# Designing a minibinder for Actinomyces holo-ACP synthase

The target is holo-ACP synthase from Actinomyces, an enzyme that attaches the phosphopantetheine arm to acyl carrier protein. Its site combines an arginine-rich patch, a largely hydrophobic helical surface and a proline-rich loop.

Target sequence: MCRSASGTAGSCAYLPVVGRRRRPVAGPRPTGPQDAAPLPEGLRHTGVVIVAVGTDVVEVARLAARLERHPGLQDRLFTTRERELCAGRPRSLAARLAAKEAVLKALGSALAHGPQRSPAAPPTGWRLTDIEVSTPPGAVPGLRLQGVTAQVAQAAGVRHWHLSLSHEGALALAFVVAEGDAPR

Starting binder, 64 residues: DFDVIAVLAYFKYFGIPHGPNNPEGLRRRRDFLQRLLRDDDLDDEDRSEVESILAEVDERMKRL

Co-folded model of the target and the binder:
């Protein structure tokens, strides 16, 4: 759903189709004044769309044991900022790995539905530290992409990332939404 | 150079499901996977997964 049927809102619900996946994008209907004014036919859709979603689950003890067995692996998986923030907190590290893998799942899904297929081999410079979970003090975690992974996301049409982290028992989970502009 | 987990995730989510099936693309994927098998940071679970993906690549190469 876009912020309304117009503005930067695109055709998020382009056409209701009987049997086209469950039901409309909505929970409760928006009640704002913008409900009343569809865009003129000559205007382009200026909305927000979901390009892809991704989720991943990481077992905390398994990751912790793996990091103990393989010196230097932590530097390959996590940025310095992430390692400092999560020092001594294996659940927090596991959640961040899950977030990085969820981003990759979302990007793979986005490219599968686009005109361009994934390359046969990883691009030069492909690394997980180009996906960083940022956690400003007092704020919810977010995502910062850079390097080759950011270029792939941009080519897939992603403008913004949304992240939710959780843990339960032995598992850490991440869920991401890749948001972009409505297609033309 | 490359990170084992990033490359494995790449093959899981990009390279095998959505990559090209031409001989050059399959050979490049095989070459990367074979290098992964020699990485000291590869644990038994990831090694088993790499071997499974490599078998799939080899099977696709036989059909070319």
């Amino acid at each position: 759903m876009c912020r309304s049927a117009s503005g930067t809102a695109g055709s998020c619900a382009y056409l209701p189709v009987v049997g086209r996946r469950r039901r409309p994008v909505a929970g409760p209907r928006p009640t704002g004044p913008q409900d009343a004014a569809p865009l003129p036919e000559g205007l382009r859709h200026t909305g927000v769309v979901i390009v892809a979603v991704g989720t991943d689950v990481v077992e905390v003890a398994r990751l912790a044991a793996r990091l103990e067995r393989h010196p230097g692996l932590q530097d390959r998986l996590f940025t310095t900022r992430e390692r400092e923030l999560c020092a001594g907190r294996p659940r927090s590290l596991a959640a961040r790995l899950a977030a990085k893998e969820a981003v990759l799942k979302a990007l793979g899904s986005a490219l599968a539905h686009g005109p361009q297929r994934s390359p046969a081999a990883p691009p030069t410079g492909w690394r997980l530290t180009d996906i960083e979970v940022s956690t400003p003090p007092g704020a919810v975690p977010g995502l910062r992409l850079q390097g080759v992974t950011a270029q792939v996301a941009q080519a897939a049409g992603v403008r913004h990332w949304h992240l939710s982290l959780s843990h339960e028992g032995a598992l850490a989970l991440a869920f991401v939404v890749a948001e972009g502009d409505a297609p033309r | 150079d490359f990170d084992v987990i990033a490359v494995l995730a790449y093959f899981k989510y990009f390279g095998i499901p959505h990559g090209p099936n031409n001989p050059e693309g399959l050979r490049r994927r095989r070459d990367f996977l074979q290098r992964l098998l020699r990485d000291d940071d590869l644990d038994d679970e990831d090694r088993s997964e790499v071997e499974s993906i490599l078998a799939e690549v080899d099977e696709r190469m036989k059909r070319l």

All structures and binding changes here come from computation, and none is an experimental observation.

Initially, binder helix 1 lies against target Leu73, Leu104, Trp126 and the loop around Pro122, which helix 2 also touches. An acidic binder stretch, Asp39 to Asp46, faces target Arg62, Arg66, Arg69 and Arg76. Swaps always refer to the binder, and the residues they contact belong to the target. Each round builds on, and is compared with, the best design so far.

## Helix 1 and the surface around target Leu104

Round 1, Asp3Ser + Tyr13Arg + Asp40Asn, ranks worse. Before the swaps, Asp3 forms a salt bridge with target Arg76, Tyr13 rests against Leu104 and Lys105, and Asp40 makes a backbone hydrogen bond to His70. The variant cannot be placed reliably, so its contacts are unknown. Removing acids and adding an arginine plausibly suits this basic site poorly.

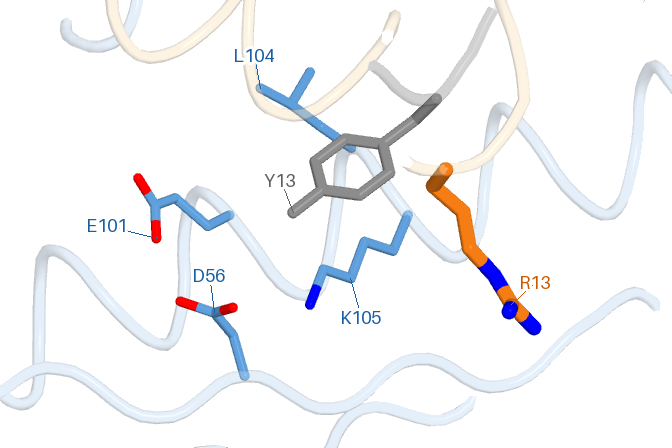
Tyr13Arg near target Glu101, Leu104 and Lys105, with the old side chain gray, the new one orange and target residues blue. Throughout, dashed lines are the polar contacts of just the one model drawn; only those that persist from model to model count as bonds in the text.

Round 2 tries Ala6Trp + Tyr13Asp and scores below the start, again with an uncertain placement. Ala6 sits close against target Trp126 and Arg127, where tryptophan may not fit. Aspartate at 13 would replace a ring with a negative charge near Leu104 and Glu101. Either could be responsible.

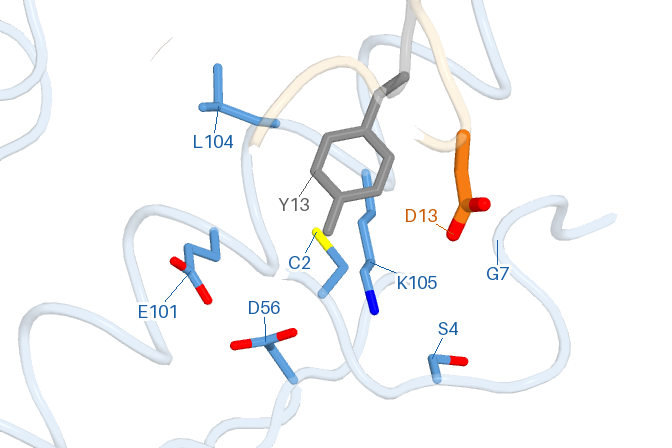
Tyr13Asp with target Glu101, Leu104 and Lys105.

With Tyr13His + Phe14Ile in round 3, computed binding goes up sharply. His13 keeps the tyrosine's contacts with target Leu104 and Lys105 and adds a hydrogen bond to Glu101. Ile14, just beyond helix 1, covers less of the hydrophobic surface than phenylalanine, but retains Gly108 and Trp126 and gains a backbone hydrogen bond to Ser118. A compact polar ring seems suited to this partly charged spot, although the swaps' contributions cannot be separated. Both are carried forward.

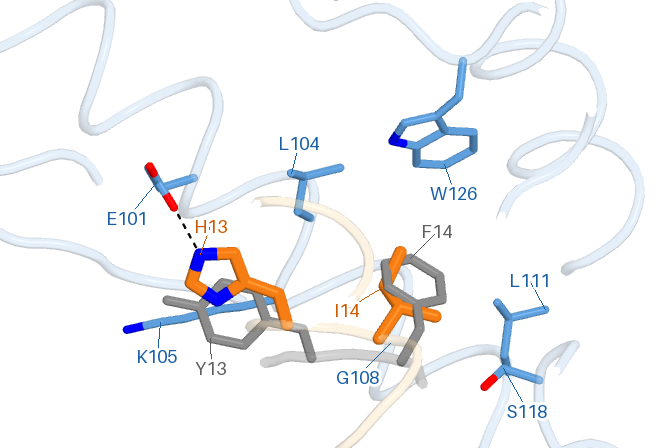
Tyr13His + Phe14Ile among target Glu101, Leu104, Lys105, Gly108, Ser118 and Trp126.

## Helices 2 and 3 and the target's arginines

In round 4, Phe32Tyr + Glu45Gln, the modelled interface deteriorates badly. Tyr32 in helix 2 keeps target Ala121 and adds Pro122. In helix 3, however, Glu45's salt bridges with Arg62, Arg66 and Arg69 give way to glutamine's hydrogen bond with Arg62. The binder moves, and its Asp41 leaves target Arg76. The lost charge is the likelier cause.

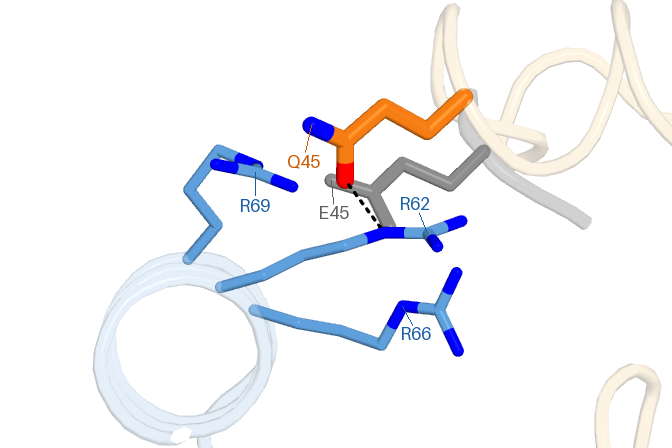
Glu45Gln facing target Arg62, Arg66 and Arg69.

Round 5, Lys12Tyr + Asp46Arg, also ranks far worse. Lys12 only grazes target Glu101, while Asp46 pairs with Arg66. No dependable arrangement emerges for the variant, but putting a positive charge beside that arginine would be expected to turn attraction into repulsion.

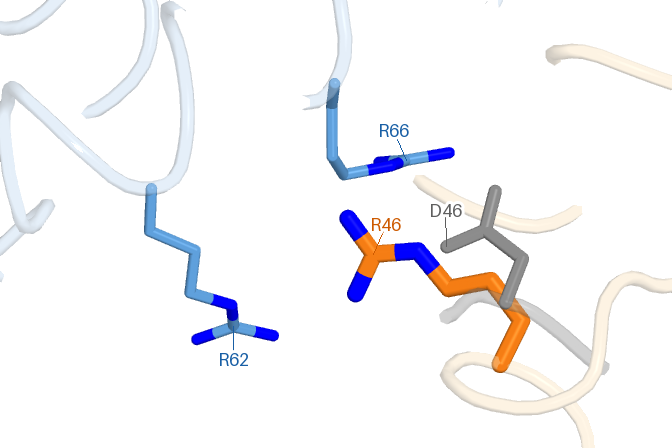
Asp46Arg beside target Arg62 and Arg66.

Arg29Tyr + Glu45Leu, in round 6, is predicted to diminish binding. Position 29 loses its contact with target Ala120, and Leu45 merely brushes Arg62, unable to form the glutamate's salt bridges. The binder settles differently, with its Tyr10 losing several contacts to the proline-rich loop. Both uncharged replacements for Glu45 have now appeared in lower-ranking designs, though neither alone.

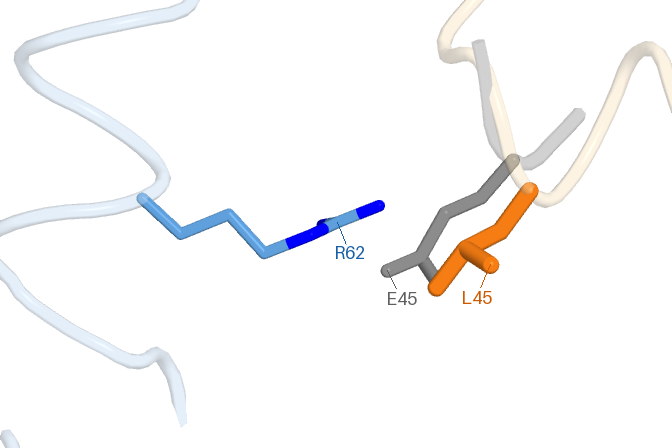
Glu45Leu near target Arg62, with the old binder overlaid on the new pose.

## The proline-rich loop and its surroundings

Round 7 brings Ile5Val + Tyr10Phe, and the modelled interface improves. Val5 keeps target Leu73 but no longer reaches Arg76. Phe10 gives up the tyrosine's hydrogen bond to the Pro119 backbone and instead nestles against Pro119, alongside Ala121, Pro122 and Trp126. Binder Phe32 also picks up Pro122. This suggests that nonpolar contact is enough at position 10, though the valine may contribute. Both swaps stay.

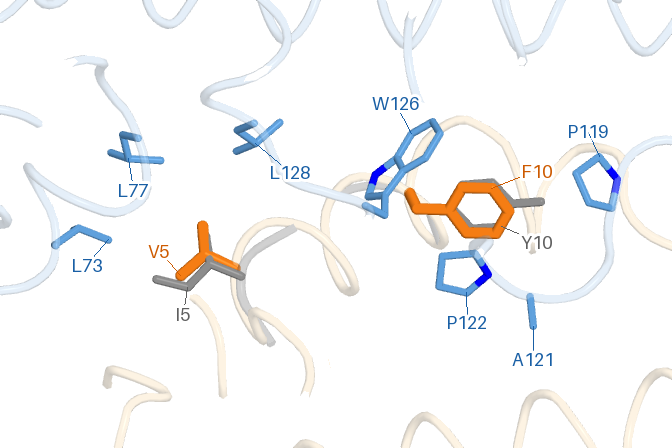
Ile5Val + Tyr10Phe with target Leu73, Pro119, Ala121, Pro122 and Trp126.

For round 8, Phe10Trp + Phe11Leu + Asp41Tyr, computed binding goes down steeply. Trp10 actually adds target Pro123 and a hydrogen bond to the Pro119 backbone. But Leu11 abandons Ala121 and Pro122 for a faint contact with Ala120, and Tyr41 forfeits the salt bridge to Arg76. Those losses may outweigh anything the larger ring offers.

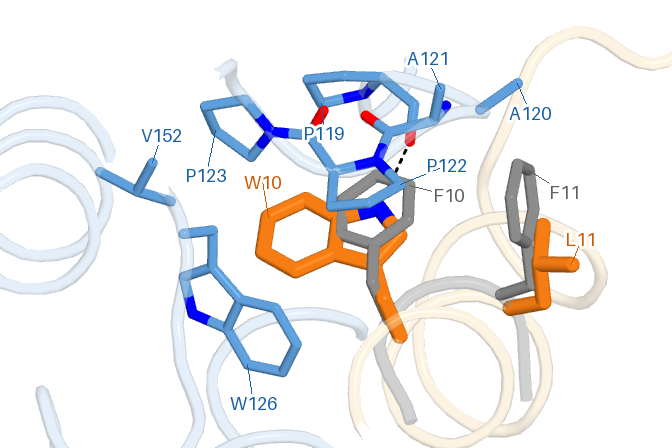
Phe10Trp + Phe11Leu against target Pro119 to Pro123 and Trp126.

Round 9, the single swap Pro17Arg, scores below the best design so far. Neither residue holds a lasting contact with the target, so contacts do not explain the result. Proline restricts the backbone and may help shape the binder loop after helix 1.

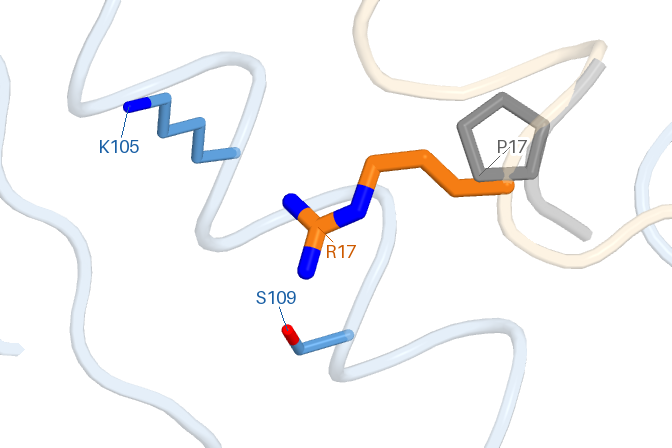
Pro17Arg with target Lys105 and Ser109.

Round 10's Pro23Arg + Gly25Asp is predicted to boost binding. Both positions lie in helix 2 and previously stand clear of the target. Arg23 still does, but Asp25 forms a salt bridge with target Arg117 and touches Ala120, while binder Arg29 gains a hydrogen bond to the Ala120 backbone. The new charge pair is the obvious candidate, although Arg23 could act through the helix. Both are kept.

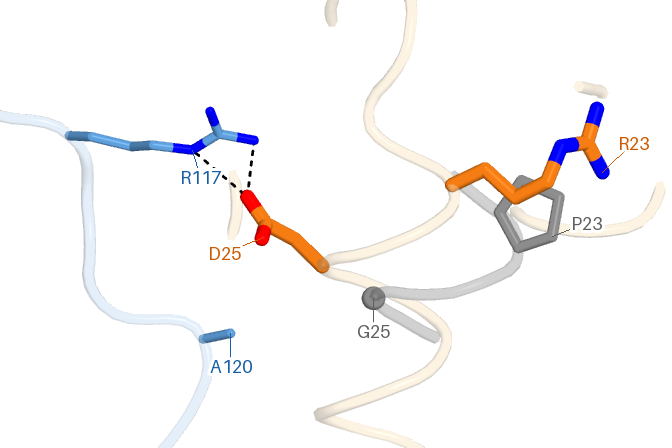
Pro23Arg + Gly25Asp with target Arg117 and Ala120.

His18Tyr + Asp46Glu ranks worse in round 11. Locally both look productive: Tyr18 reaches target Gly108, Ser109 and Ala112, where the histidine has no persistent contact, and Glu46 adds Arg76 to its pairing with Arg66. Meanwhile binder Val5, Ala9 and Phe11 lose target Leu73, Leu128 and Ala121, respectively. The gains may come at the cost of seating helix 1.

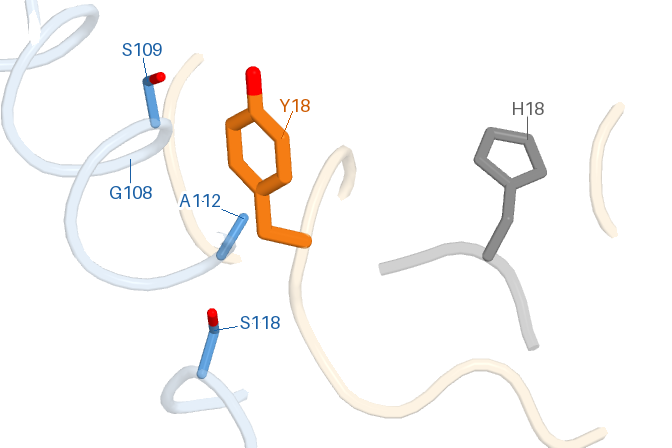
His18Tyr near target Gly108, Ser109 and Ala112, with the old binder overlaid on the new pose.

Round 12 combines Ala9Val + Lys12Ala + Ile14Met and scores far below the best design so far. In that design, Ala9 touches target Leu128, Lys12 forms a salt bridge with Glu101, and Ile14 meets Leu111 and Trp126. Alanine cannot keep the bridge, and branched valine is less comfortable in a helix, but with no trustworthy placement the cause remains open.

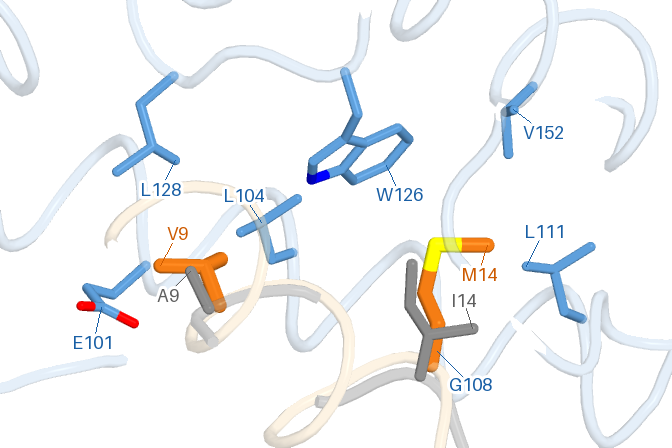
Ala9Val + Ile14Met near target Leu111, Trp126 and Leu128, with the variant overlaid on the earlier design's pose.

Ala9Met + Lys62Arg, round 13, leaves computed binding about level. Met9 keeps target Leu128 and extends to Glu101, while binder position 62 stays off the interface. Position 9 evidently has room for a longer, flexible chain, so size alone is unlikely to explain the previous round. Neither swap is retained.

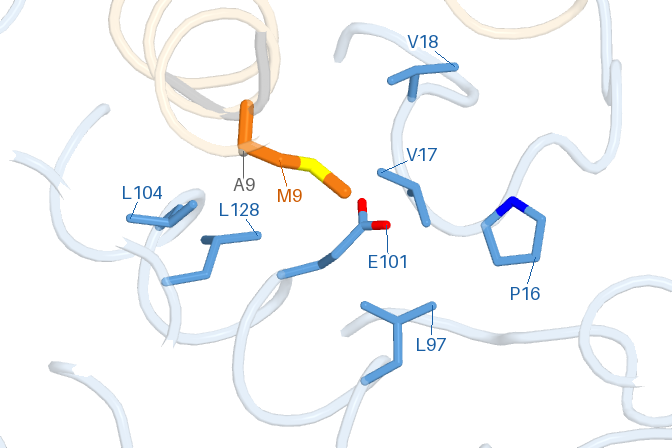
Ala9Met near target Glu101 and Leu128, with the old binder overlaid on the new pose.

In round 14, Arg29Thr alone makes the modelled interface deteriorate greatly. Arg29 hydrogen-bonds to the backbone of target Pro119 and Ala120, whereas threonine keeps only the Ala120 bond. Farther away, binder Asp41 and Glu45 lose salt bridges to target Arg76 and Arg62. A short, branched side chain may brace helix 2 against the loop less well.

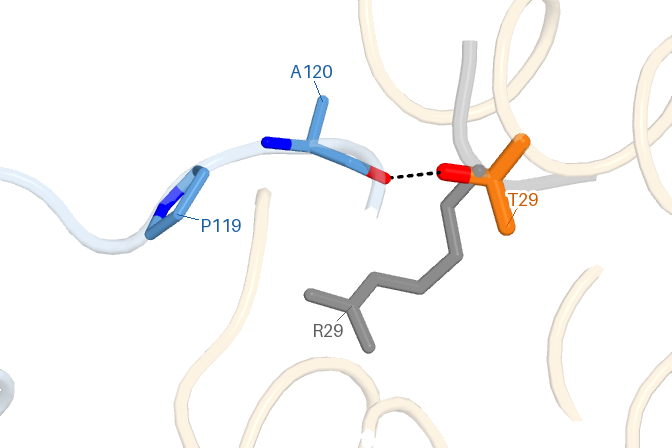
Arg29Thr beside target Pro119 and Ala120.

Round 15, Ile16Val + Asn22Asp, is predicted to diminish binding. Asp22 turns a glancing contact with target Arg117 into a salt bridge, but the shorter Val16 loses Ala120, and binder Arg29 loses its hydrogen bond there. Since binder Asp25 already pairs with Arg117 in the parent design, another acid may add too little to compensate.

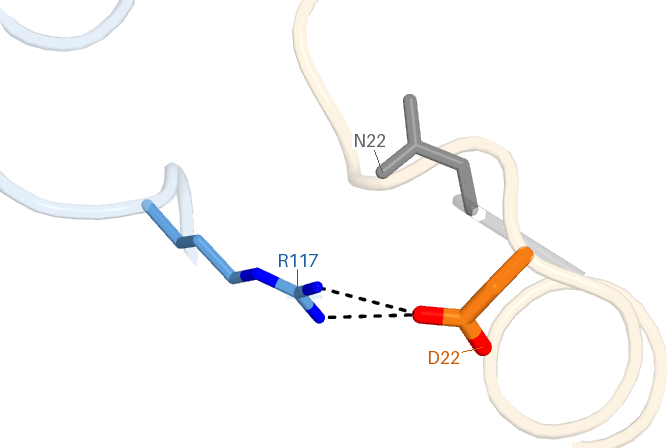
Asn22Asp next to target Arg117.

## Around target His70 and Trp126

Round 16, Ala6Gly + Phe32Trp + Asp43Tyr, ranks better. Gly6 sheds the alanine's contacts with target Trp126 and Arg127 but preserves the backbone hydrogen bond to Trp126. Trp32 keeps Pro122 while releasing Ala121. Tyr43 trades a salt bridge with Arg66 and a hydrogen bond with His70 for a position against His70 and Leu73. That partly hydrophobic spot may suit a ring, though no swap is tested separately. All three carry forward.

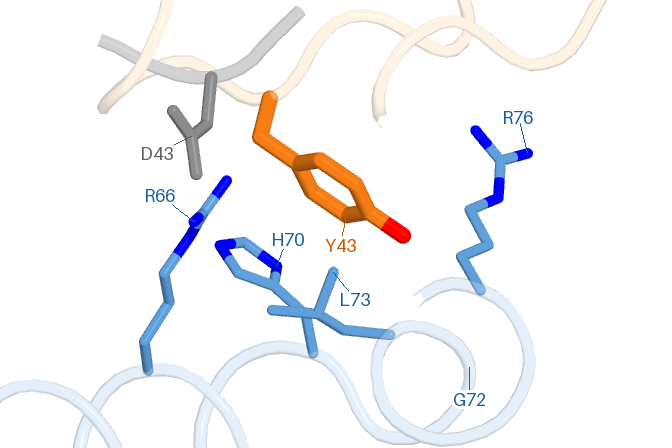
Asp43Tyr among target Arg66, His70, Leu73 and Arg76.

With Ile14Leu + Gly15Lys + Arg29Tyr in round 17, the ranking is essentially unchanged. Leu14 gains target Leu104 and Leu107 but drops Pro119, Lys15 hydrogen-bonds to Ser118 and the Pro119 backbone, and Tyr29 maintains contact with Ala120. Arginine at 29 is therefore replaceable in this setting, perhaps because tyrosine is large enough or Lys15 compensates. These swaps are not adopted.

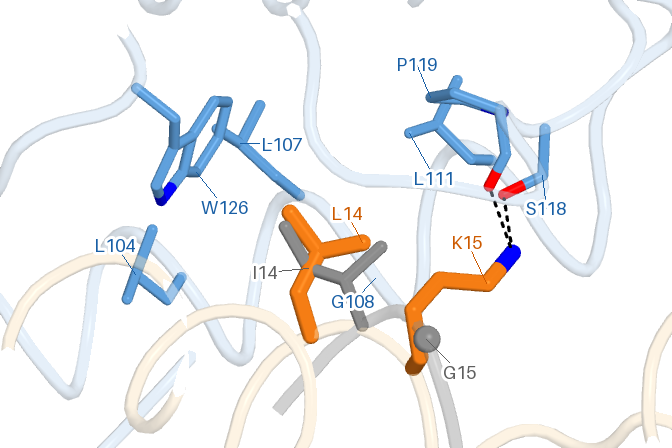
Ile14Leu + Gly15Lys near target Leu104, Leu107, Ser118, Pro119 and Trp126.

Round 18 changes only Phe10Met, and computed binding goes up. Methionine keeps target Pro119, Pro122 and Trp126 and exchanges Ala121 for Pro123. Elsewhere, binder Asp3, Val5 and Ile14 gain target Arg76, Leu73 and Leu111, respectively, while binder His18 loses contacts. A flexible hydrophobic chain may follow the loop better than a rigid ring, letting helix 1 settle. The swap is kept.

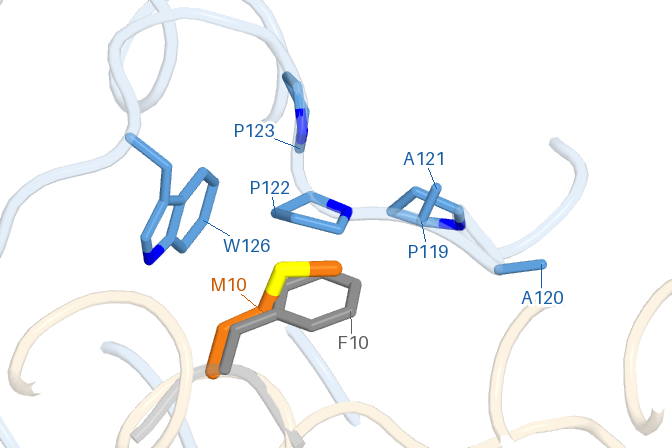
Phe10Met against target Pro119, Pro122, Pro123 and Trp126.

## What the target wants from a binder

The round 18 design is the overall best and ranks far better than the start, with a confidently modelled interface. It carries Ile5Val + Ala6Gly + Tyr10Met + Tyr13His + Phe14Ile + Pro23Arg + Gly25Asp + Phe32Trp + Asp43Tyr.

Final sequence: DFDVVGVLAMFKHIGIPHGPNNREDLRRRRDWLQRLLRDDDLYDEDRSEVESILAEVDERMKRL

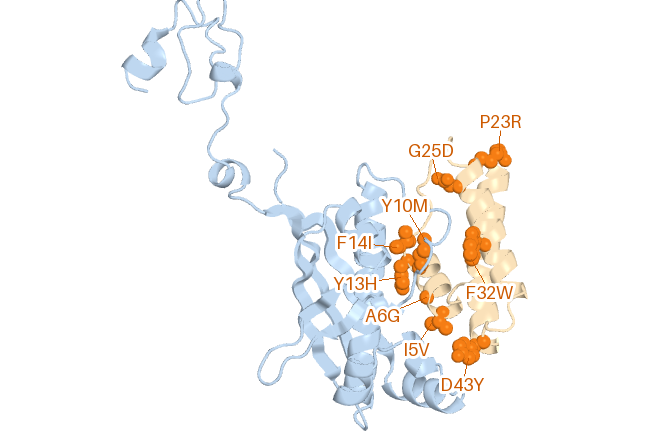
The final complex, with the target pale blue, the binder pale orange and side chains that differ from the start as orange spheres.

The predictions favor a hydrophobic center against the target's proline-rich loop and Trp126: flexible methionine at binder position 10, aromatics at 11 and 32, aliphatic side chains at 14 and 16, and a small residue at 6. Valine at 5 and tyrosine at 43 cover target Leu73.

Around that center, they favor matched polar groups. Binder His13 and Lys12 engage target Glu101, Asp25 meets Arg117, and Arg29 holds the loop backbone. Acids at binder positions 3 and 41 pair with target Arg76, and those at 45 and 46 with Arg66.

The clearest things to avoid are threonine at 29 and arginine in place of Pro17, each of which ranks worse on its own. Evidence from combined swaps also argues against charge at 13, bulk at 6, removing or reversing the charges at 41, 45 and 46, and adding peripheral contacts that loosen helix 1.